Side-chain recognition on a coral PLAT domain

The surface that the minibinder covers is made of several strands and their adjoining loops, where hydrophobic side chains lie among polar and charged ones. It belongs to the PLAT domain of a polycystin-1-related protein from the coral Acropora millepora. All structures and binding effects described here are computed, and none is measured.

Target sequence: SRFQLSVQTGHWFGAGTSADVYLILHDNDVVSHPVELKYVGKPLFQRSSCDVFLLSFPKNLIRNISKIHVWHDNKGDYPSWFLERITIKNVQTGERWVFECNRWLAVDEGNGKVECELF

Starting binder, 64 residues: MEKKKIELTEEEAEEYIKELIEELKKEGYTDFKVKRKDGYVEIYAKNPEIDPFLPPLAVFKVKQ

Predicted structure:
């Protein structure tokens, strides 16, 4: 299965993050390994940016995304991150999931956590 | 309920990498790189009609 992930960072001042971002996809009891969301040579998760990623998993082991777990490592000079949403589309079937977050992932903002699970 | 992780044998991984690369070539992807690190396999490719800085197309763990 192949998926397109669109990660929308908030528009607030300081919403972007210097940290490395990871996620795990869940299809009920099937769990992906942590995936680092990275590009080579391009700044990611800037204020107001929508960053697009393409992921492939073997066979049909991940088909219906029941939740996602997203976090960052809180490294760098400005690690706090306001995550608006993550949209996932199966590029083969056109099936689409929207995971709204609209929270700070930060040690000193919101609930003080740098991770969240979205349903 | 116990979580099931996505892990492949070496033979399954080789087959999947070959199949994925063949499919992606039909879609215009080029410059394939397969990187192995700490039990993970990452597959990189580029498509000139898409952002040339695309992330890994596949990340999965190979059973040791």
């Amino acid at each position: 299965s192949r998926f397109q992930l669109s990660v929308q960072t908030g528009h607030w001042f300081g919403a972007g993050t210097s940290a490395d971002v990871y996620l795990i996809l869940h299809d009920n009891d099937v769990v992906s390994h942590p995936v680092e969301l990275k590009y080579v040579g391009k700044p990611l998760f800037q204020r107001s940016s929508c960053d697009v990623f393409l992921l492939s998993f073997p066979k049909n082991l991940i088909r219906n995304i029941s939740k996602i777990h997203v976090w960052h490592d809180n490294k760098g000079d400005y690690p706090s991150w306001f995550l608006e949403r993550i949209t996932i589309k199966n590029v083969q079937t056109g099936e689409r999931w929207v995971f709204e977050c609209n929270r700070w992932l930060a040690v000193d903002e919101g609930n003080g956590k740098v991770e969240c699970e979205l349903f | 309920m116990e979580k099931k992780k996505i892990e492949l044998t070496e033979e399954e991984a080789e087959e999947y990498i070959k199949e994925l690369i063949e499919e992606l070539k039909k879609e215009g992807y080029t410059d394939f790189k397969v990187k192995r690190k700490d039990g993970y396999v990452e597959i990189y490719a580029k498509n000139p009609e898409i952002d040339p800085f695309l992330p890994p197309l596949a990340v999965f763990k190979v059973k040791q």

The starting design, which has no reliably modelled position on the target, is the first baseline. Each step mutates the baseline, meaning the best design so far, and is compared with it.

Step 1. Predicted binding by the I6F + E12Y + E42W variant trails that of the baseline. Aromatic side chains enter the binder's N-terminal loop, helix and second strand. Neither design docks reliably, so contacts cannot explain the decline, and the mutations are dropped.

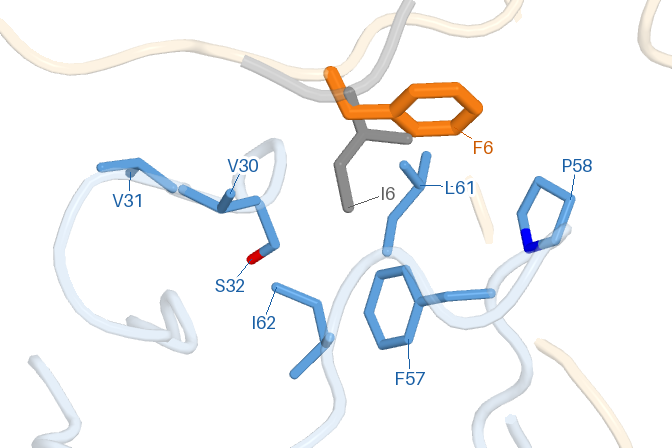
I6F is shown near target Val30, Pro58, Leu61 and Ile62, with the old side chain gray, the new one orange and target residues blue. Dashes in these pictures mark polar contacts in a single prediction; the discussion ignores those that don't recur across predictions.

Step 2. Y16W + E42D modifies the binder, and its computed affinity holds steady. A larger ring on the helix and a shorter acid on the second strand leave its placement unresolved. Neither is kept.

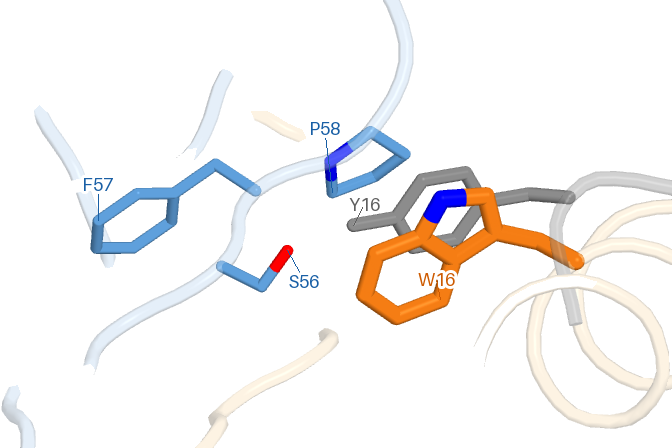
Y16W is shown with target Ser56, Phe57 and Pro58.

Step 3. The M1Y + K4M + E27D mutant looks like a setback in the prediction. The N-terminal loop gains a ring and loses a positive charge, while an acid on the helix shortens. With no dependable complex, the cause is unknown, and the baseline stands.

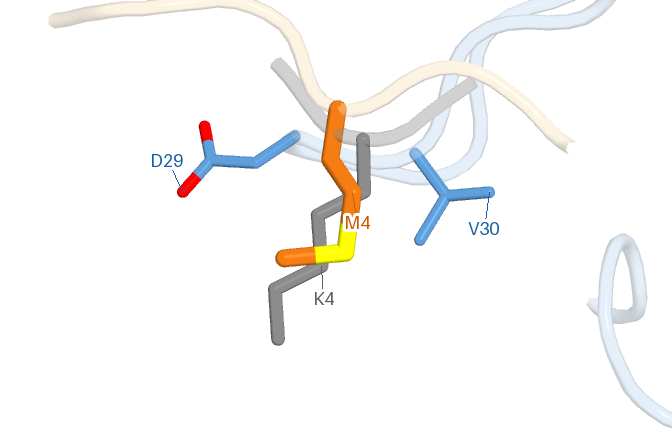
K4M appears beside target Asp29 and Val30.

Step 4. Against the target, the K61R variant is predicted to perform on par with the baseline. Arginine preserves the positive charge on the binder's third strand, and docking remains uncertain. The lysine stays.

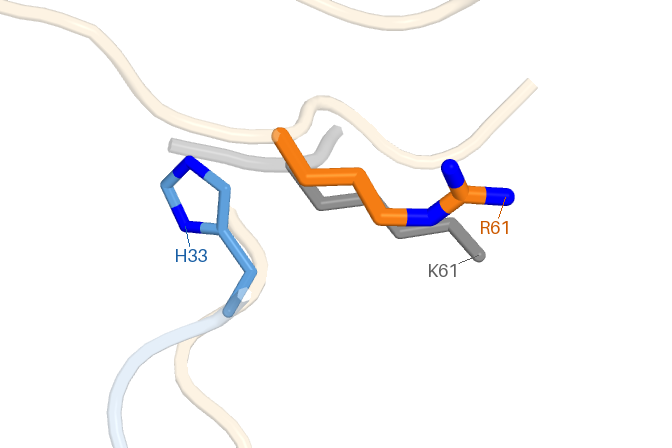
K61R is drawn with target His33.

Step 5. With E27D + Y44E, modelled binding is about level with the baseline. Shortening the helix acid and exchanging a second-strand ring for a carboxylate yield no defined interface, and the pair is set aside.

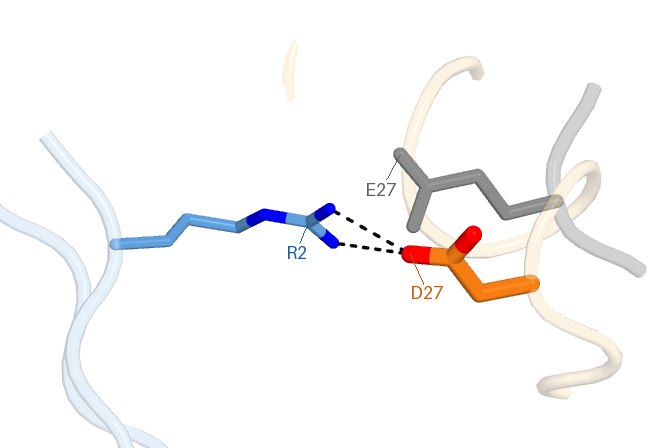
E27D is shown with target Arg2.

Step 6. Predicted binding by the K3E + K5F + L57I variant resembles that of the baseline. Two lysines leave the N-terminal loop, and a third-strand leucine becomes its beta-branched isomer. The binder still has no settled orientation, and nothing is carried forward.

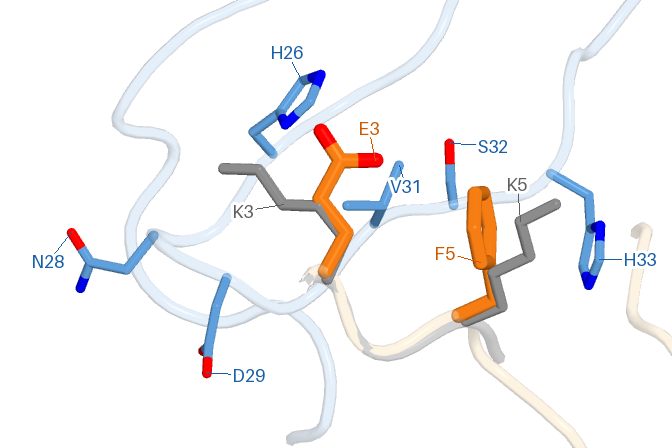
K3E + K5F appears with target His26, Asp29, Val31 and His33.

Step 7. A58T alters the binder's third strand, and expected affinity hardly moves. Where the alanine has no assignable contacts, binder Thr58 rests against target Ser56 and hydrogen-bonds to its backbone. A hydroxyl suits such a partner, but the contact brings no evident advantage, and the starting design remains the baseline.

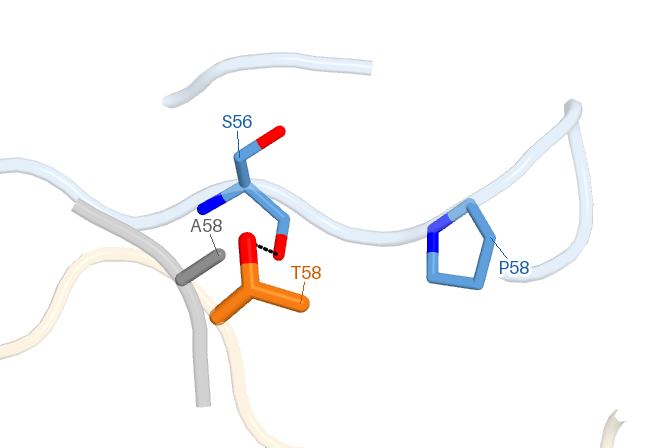
A58T is drawn beside target Ser56 and Pro58.

Step 8. The K4P + Y16F + P55Q mutant looks like a slight improvement in the prediction, and it becomes the baseline. An interface can now be described. In the binder's N-terminal loop, Pro4 shares a backbone hydrogen bond with target Val31. On its helix, Phe16 lies against target Ser56, Phe57 and Pro58, a largely nonpolar patch suited to a phenyl ring. On its third strand, Gln55 meets target Tyr39 and hydrogen-bonds both to that residue and to the backbone of target Leu54. Glutamine offers donors that proline lacks, but no single mutation can be credited.

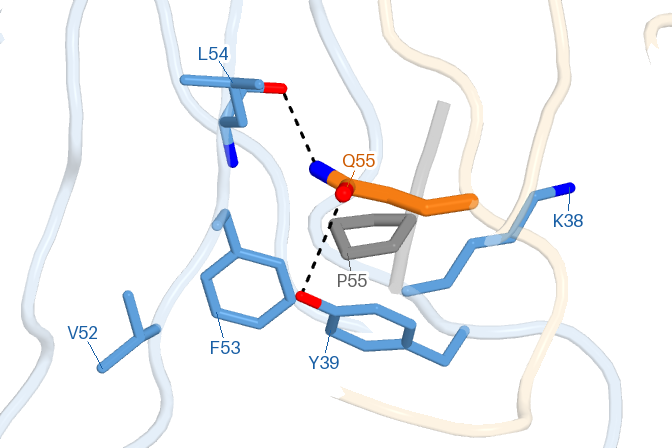
P55Q is shown with target Lys38, Tyr39, Phe53 and Leu54.

Step 9. Against the target, the L54P + P56I variant is predicted to perform far better than the baseline, and both mutations are kept. Binder Pro54, in the loop before the third strand, retains the leucine's packing and backbone hydrogen bond with target Val40. Within that strand, Pro56 touches only target Lys38, whereas its replacement, Ile56, reaches target Val35, Leu37 and Lys38 and pairs with the backbone of the last.

Isoleucine supplies a branched hydrocarbon and the backbone NH that proline lacks, which plausibly explains the gain, although stiffening of the loop by the new proline may contribute. Elsewhere, binder Val59 gains contact with target His33, while binder Lys5, Leu57 and Ala58 lose their packing against target His33, Leu54 and Ser56, respectively.

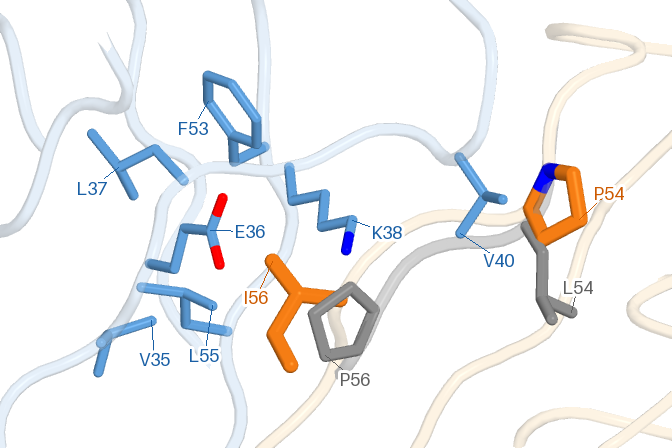
L54P + P56I appears with target Val35, Leu37, Lys38 and Val40.

Step 10. With I6F + D51W, modelled binding deteriorates, and the baseline is retained. Binder loop residue Ile6 sits among target Val30, Pro58, Leu61 and Ile62; phenylalanine keeps these neighbours and adds target Ser32 and Phe57. In another binder loop, Trp51 gives up the aspartate's salt bridge to target Lys42, while reaching target Gly41 and hydrogen-bonding to the backbone of target Val40. Binder Tyr44 and Phe53 also lose packing. The missing charge pair and disturbed neighbours may outweigh the added contacts, though the two mutations' effects cannot be separated.

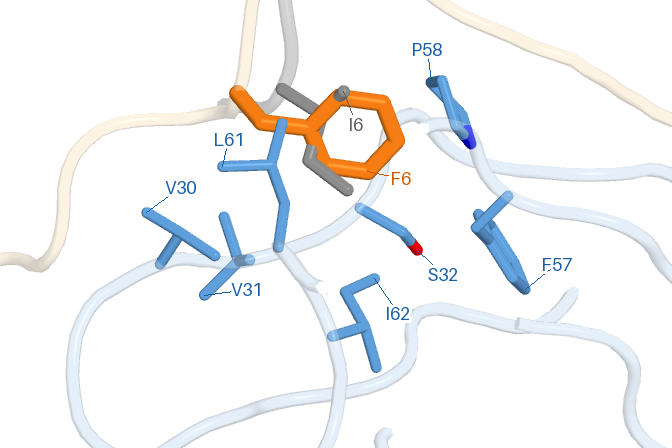
I6F is drawn among target Val30, Ser32, Phe57, Pro58, Leu61 and Ile62.

Step 11. Predicted binding by the F16Y + F53N variant falls short of the baseline, so both phenylalanines stay. On the binder's helix, Tyr16 adds hydrogen bonds to target Ser56 and the backbone of target Phe57. In the binder's loop, Asn53 keeps contact with target Tyr39 and Lys42 and bonds to the backbone of target Val40, but no longer covers target Gly41. Binder Ile56 also loses its packing against target Lys38. Both mutations add polarity, and the new hydrogen bonds may not repay the cost of stripping water from these groups.

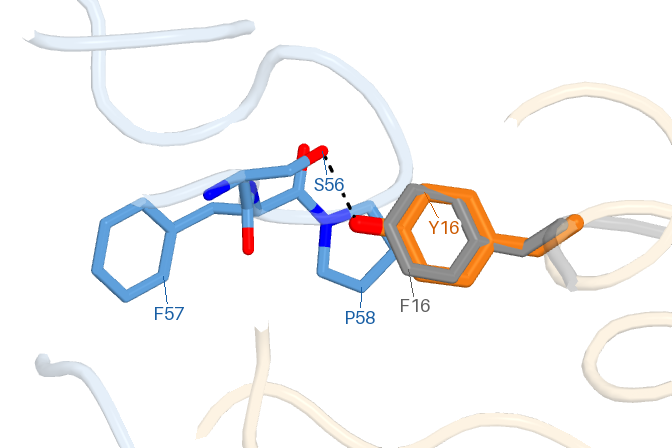
F16Y is shown beside target Ser56, Phe57 and Pro58.

Step 12. K5S changes the binder's N-terminal loop, and computed affinity rises slightly, making this the new baseline. The lysine simply leans on target Val31. Serine hydrogen-bonds to the backbone of target Asp29 and Val31, and its own backbone pairs with the latter. A short hydroxyl side chain seems suited to this exposed stretch of main chain. The gain belongs to this one mutation, though neighbouring contacts also shift: binder Pro4 meets target His33, binder Lys3 leaves target Asp27, Asn28 and Asp29, and binder Glu2 approaches the similarly charged target Glu117.

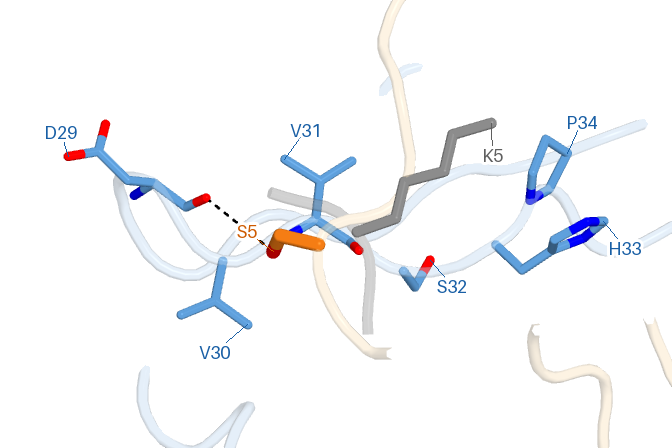
K5S appears with the target loop from Asp29 to Pro34.

Step 13. The P4K + P54L mutant looks like a loss in the prediction and is discarded. Both loop positions revert to their starting residues. Binder Leu54 makes the same contacts with target Val40 as the proline. Binder Lys4 trades packing against target His33 for backbone bonds to target Asp29 and Val31, while binder Ser5 loses hydrogen bonds to those same residues. That rearrangement, or greater flexibility in either loop, may account for the decline.

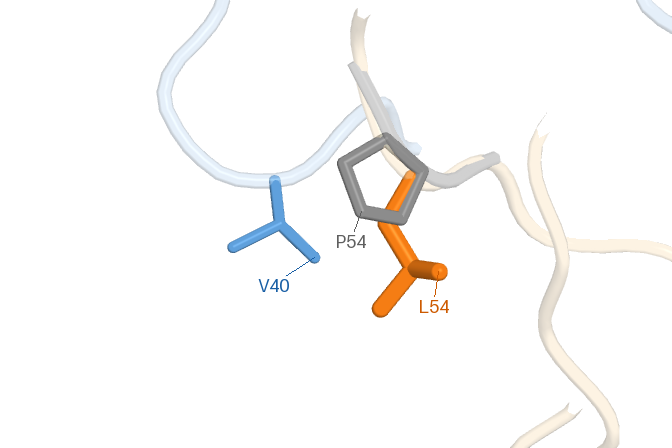
P54L is drawn with target Val40.

Step 14. Against the target, the Y44I + F60T variant is predicted to perform far worse than the baseline and is not kept. In the baseline, Tyr44 on the binder's second strand contacts target Val40, and Phe60 on its third contacts target Pro58. With smaller, beta-branched side chains at both positions, the binder can no longer be placed reliably. The rings may support the interface, the binder's own fold, or both.

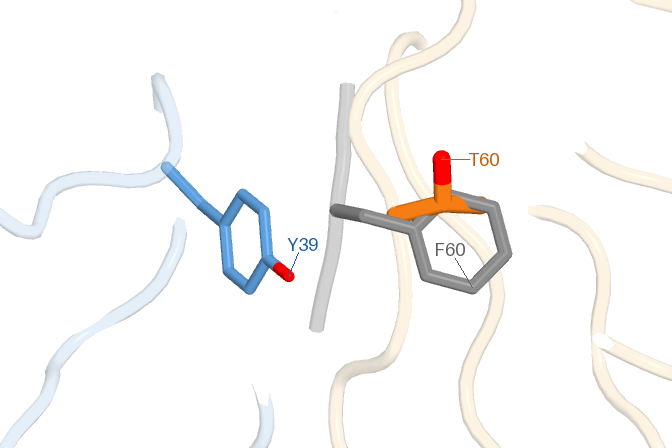
F60T is shown with target Tyr39, the old binder superimposed on the new pose.

Step 15. With K3Y + I6M + L57V, modelled binding deteriorates sharply, and the baseline stands. Before mutation, binder Lys3 only grazes target Val31, binder Ile6 occupies the hydrophobic patch around target Val30 and Leu61, and binder Leu57 pairs its backbone with target Ser56. Afterward, no trustworthy arrangement remains. Flexible methionine may fit that patch less well than isoleucine, but either of the other mutations could be responsible.

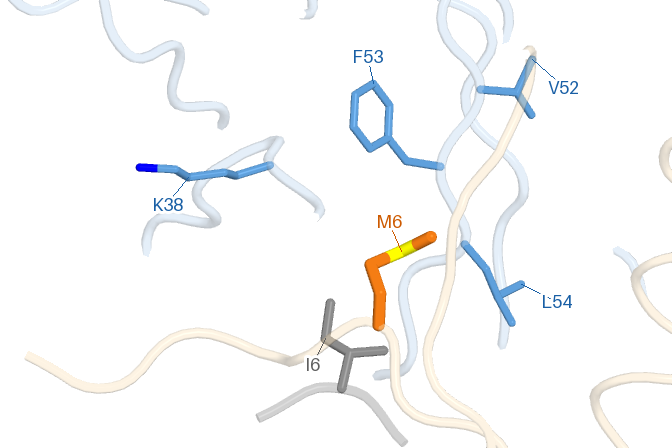
I6M is shown with target Lys38, Val52, Phe53 and Leu54, the old binder overlaid on the new pose.

The best design is that of step 12, which carries K4P + K5S + Y16F + L54P + P55Q + P56I. It is predicted to bind far better than the starting design, and its interface is modelled with confidence.

Final sequence: MEKPSIELTEEEAEEFIKELIEELKKEGYTDFKVKRKDGYVEIYAKNPEIDPFPQILAVFKVKQ

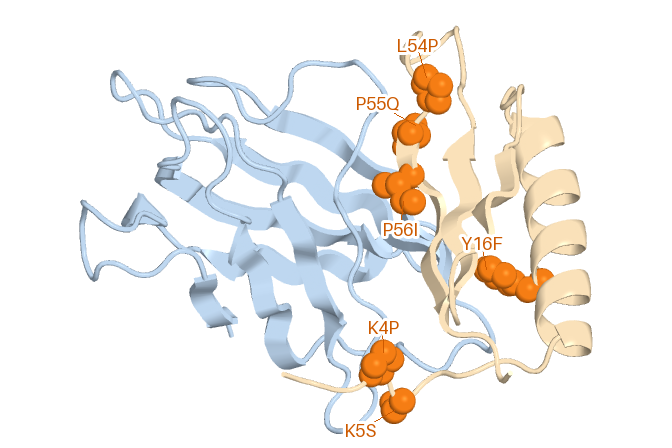
The whole final complex shows the target in pale blue, the binder in pale orange and the side chains that differ from the start as orange spheres.

The predictions favor a binder that combines backbone hydrogen bonding with fitted hydrophobic contacts. The largest gain comes with Pro54 and Ile56 together on the binder, a rigid loop residue beside target Val40 and a branched hydrocarbon against target Val35, Leu37 and Lys38. Polar side chains are favored at binder Ser5 and Gln55, both of which reach target backbone, though only the serine's benefit is isolated. Around target Pro58, the preferred design presents an aliphatic Ile6 and the rings of Phe16 and Phe60, while binder Tyr44 and Phe53 cover the target loop from Tyr39 to Lys42.

Acids complete the modelled interface, pairing binder Glu12 with target Lys59, binder Glu23 and Glu27 with target Arg2, and binder Asp51 with target Lys42. On the evidence of combined mutations, the predictions disfavor replacing binder Ile6 with phenylalanine or methionine, trading its Asp51 for bulk, removing its loop prolines at positions 4 and 54, and making its interface aromatics smaller or more polar, even where new contacts appear.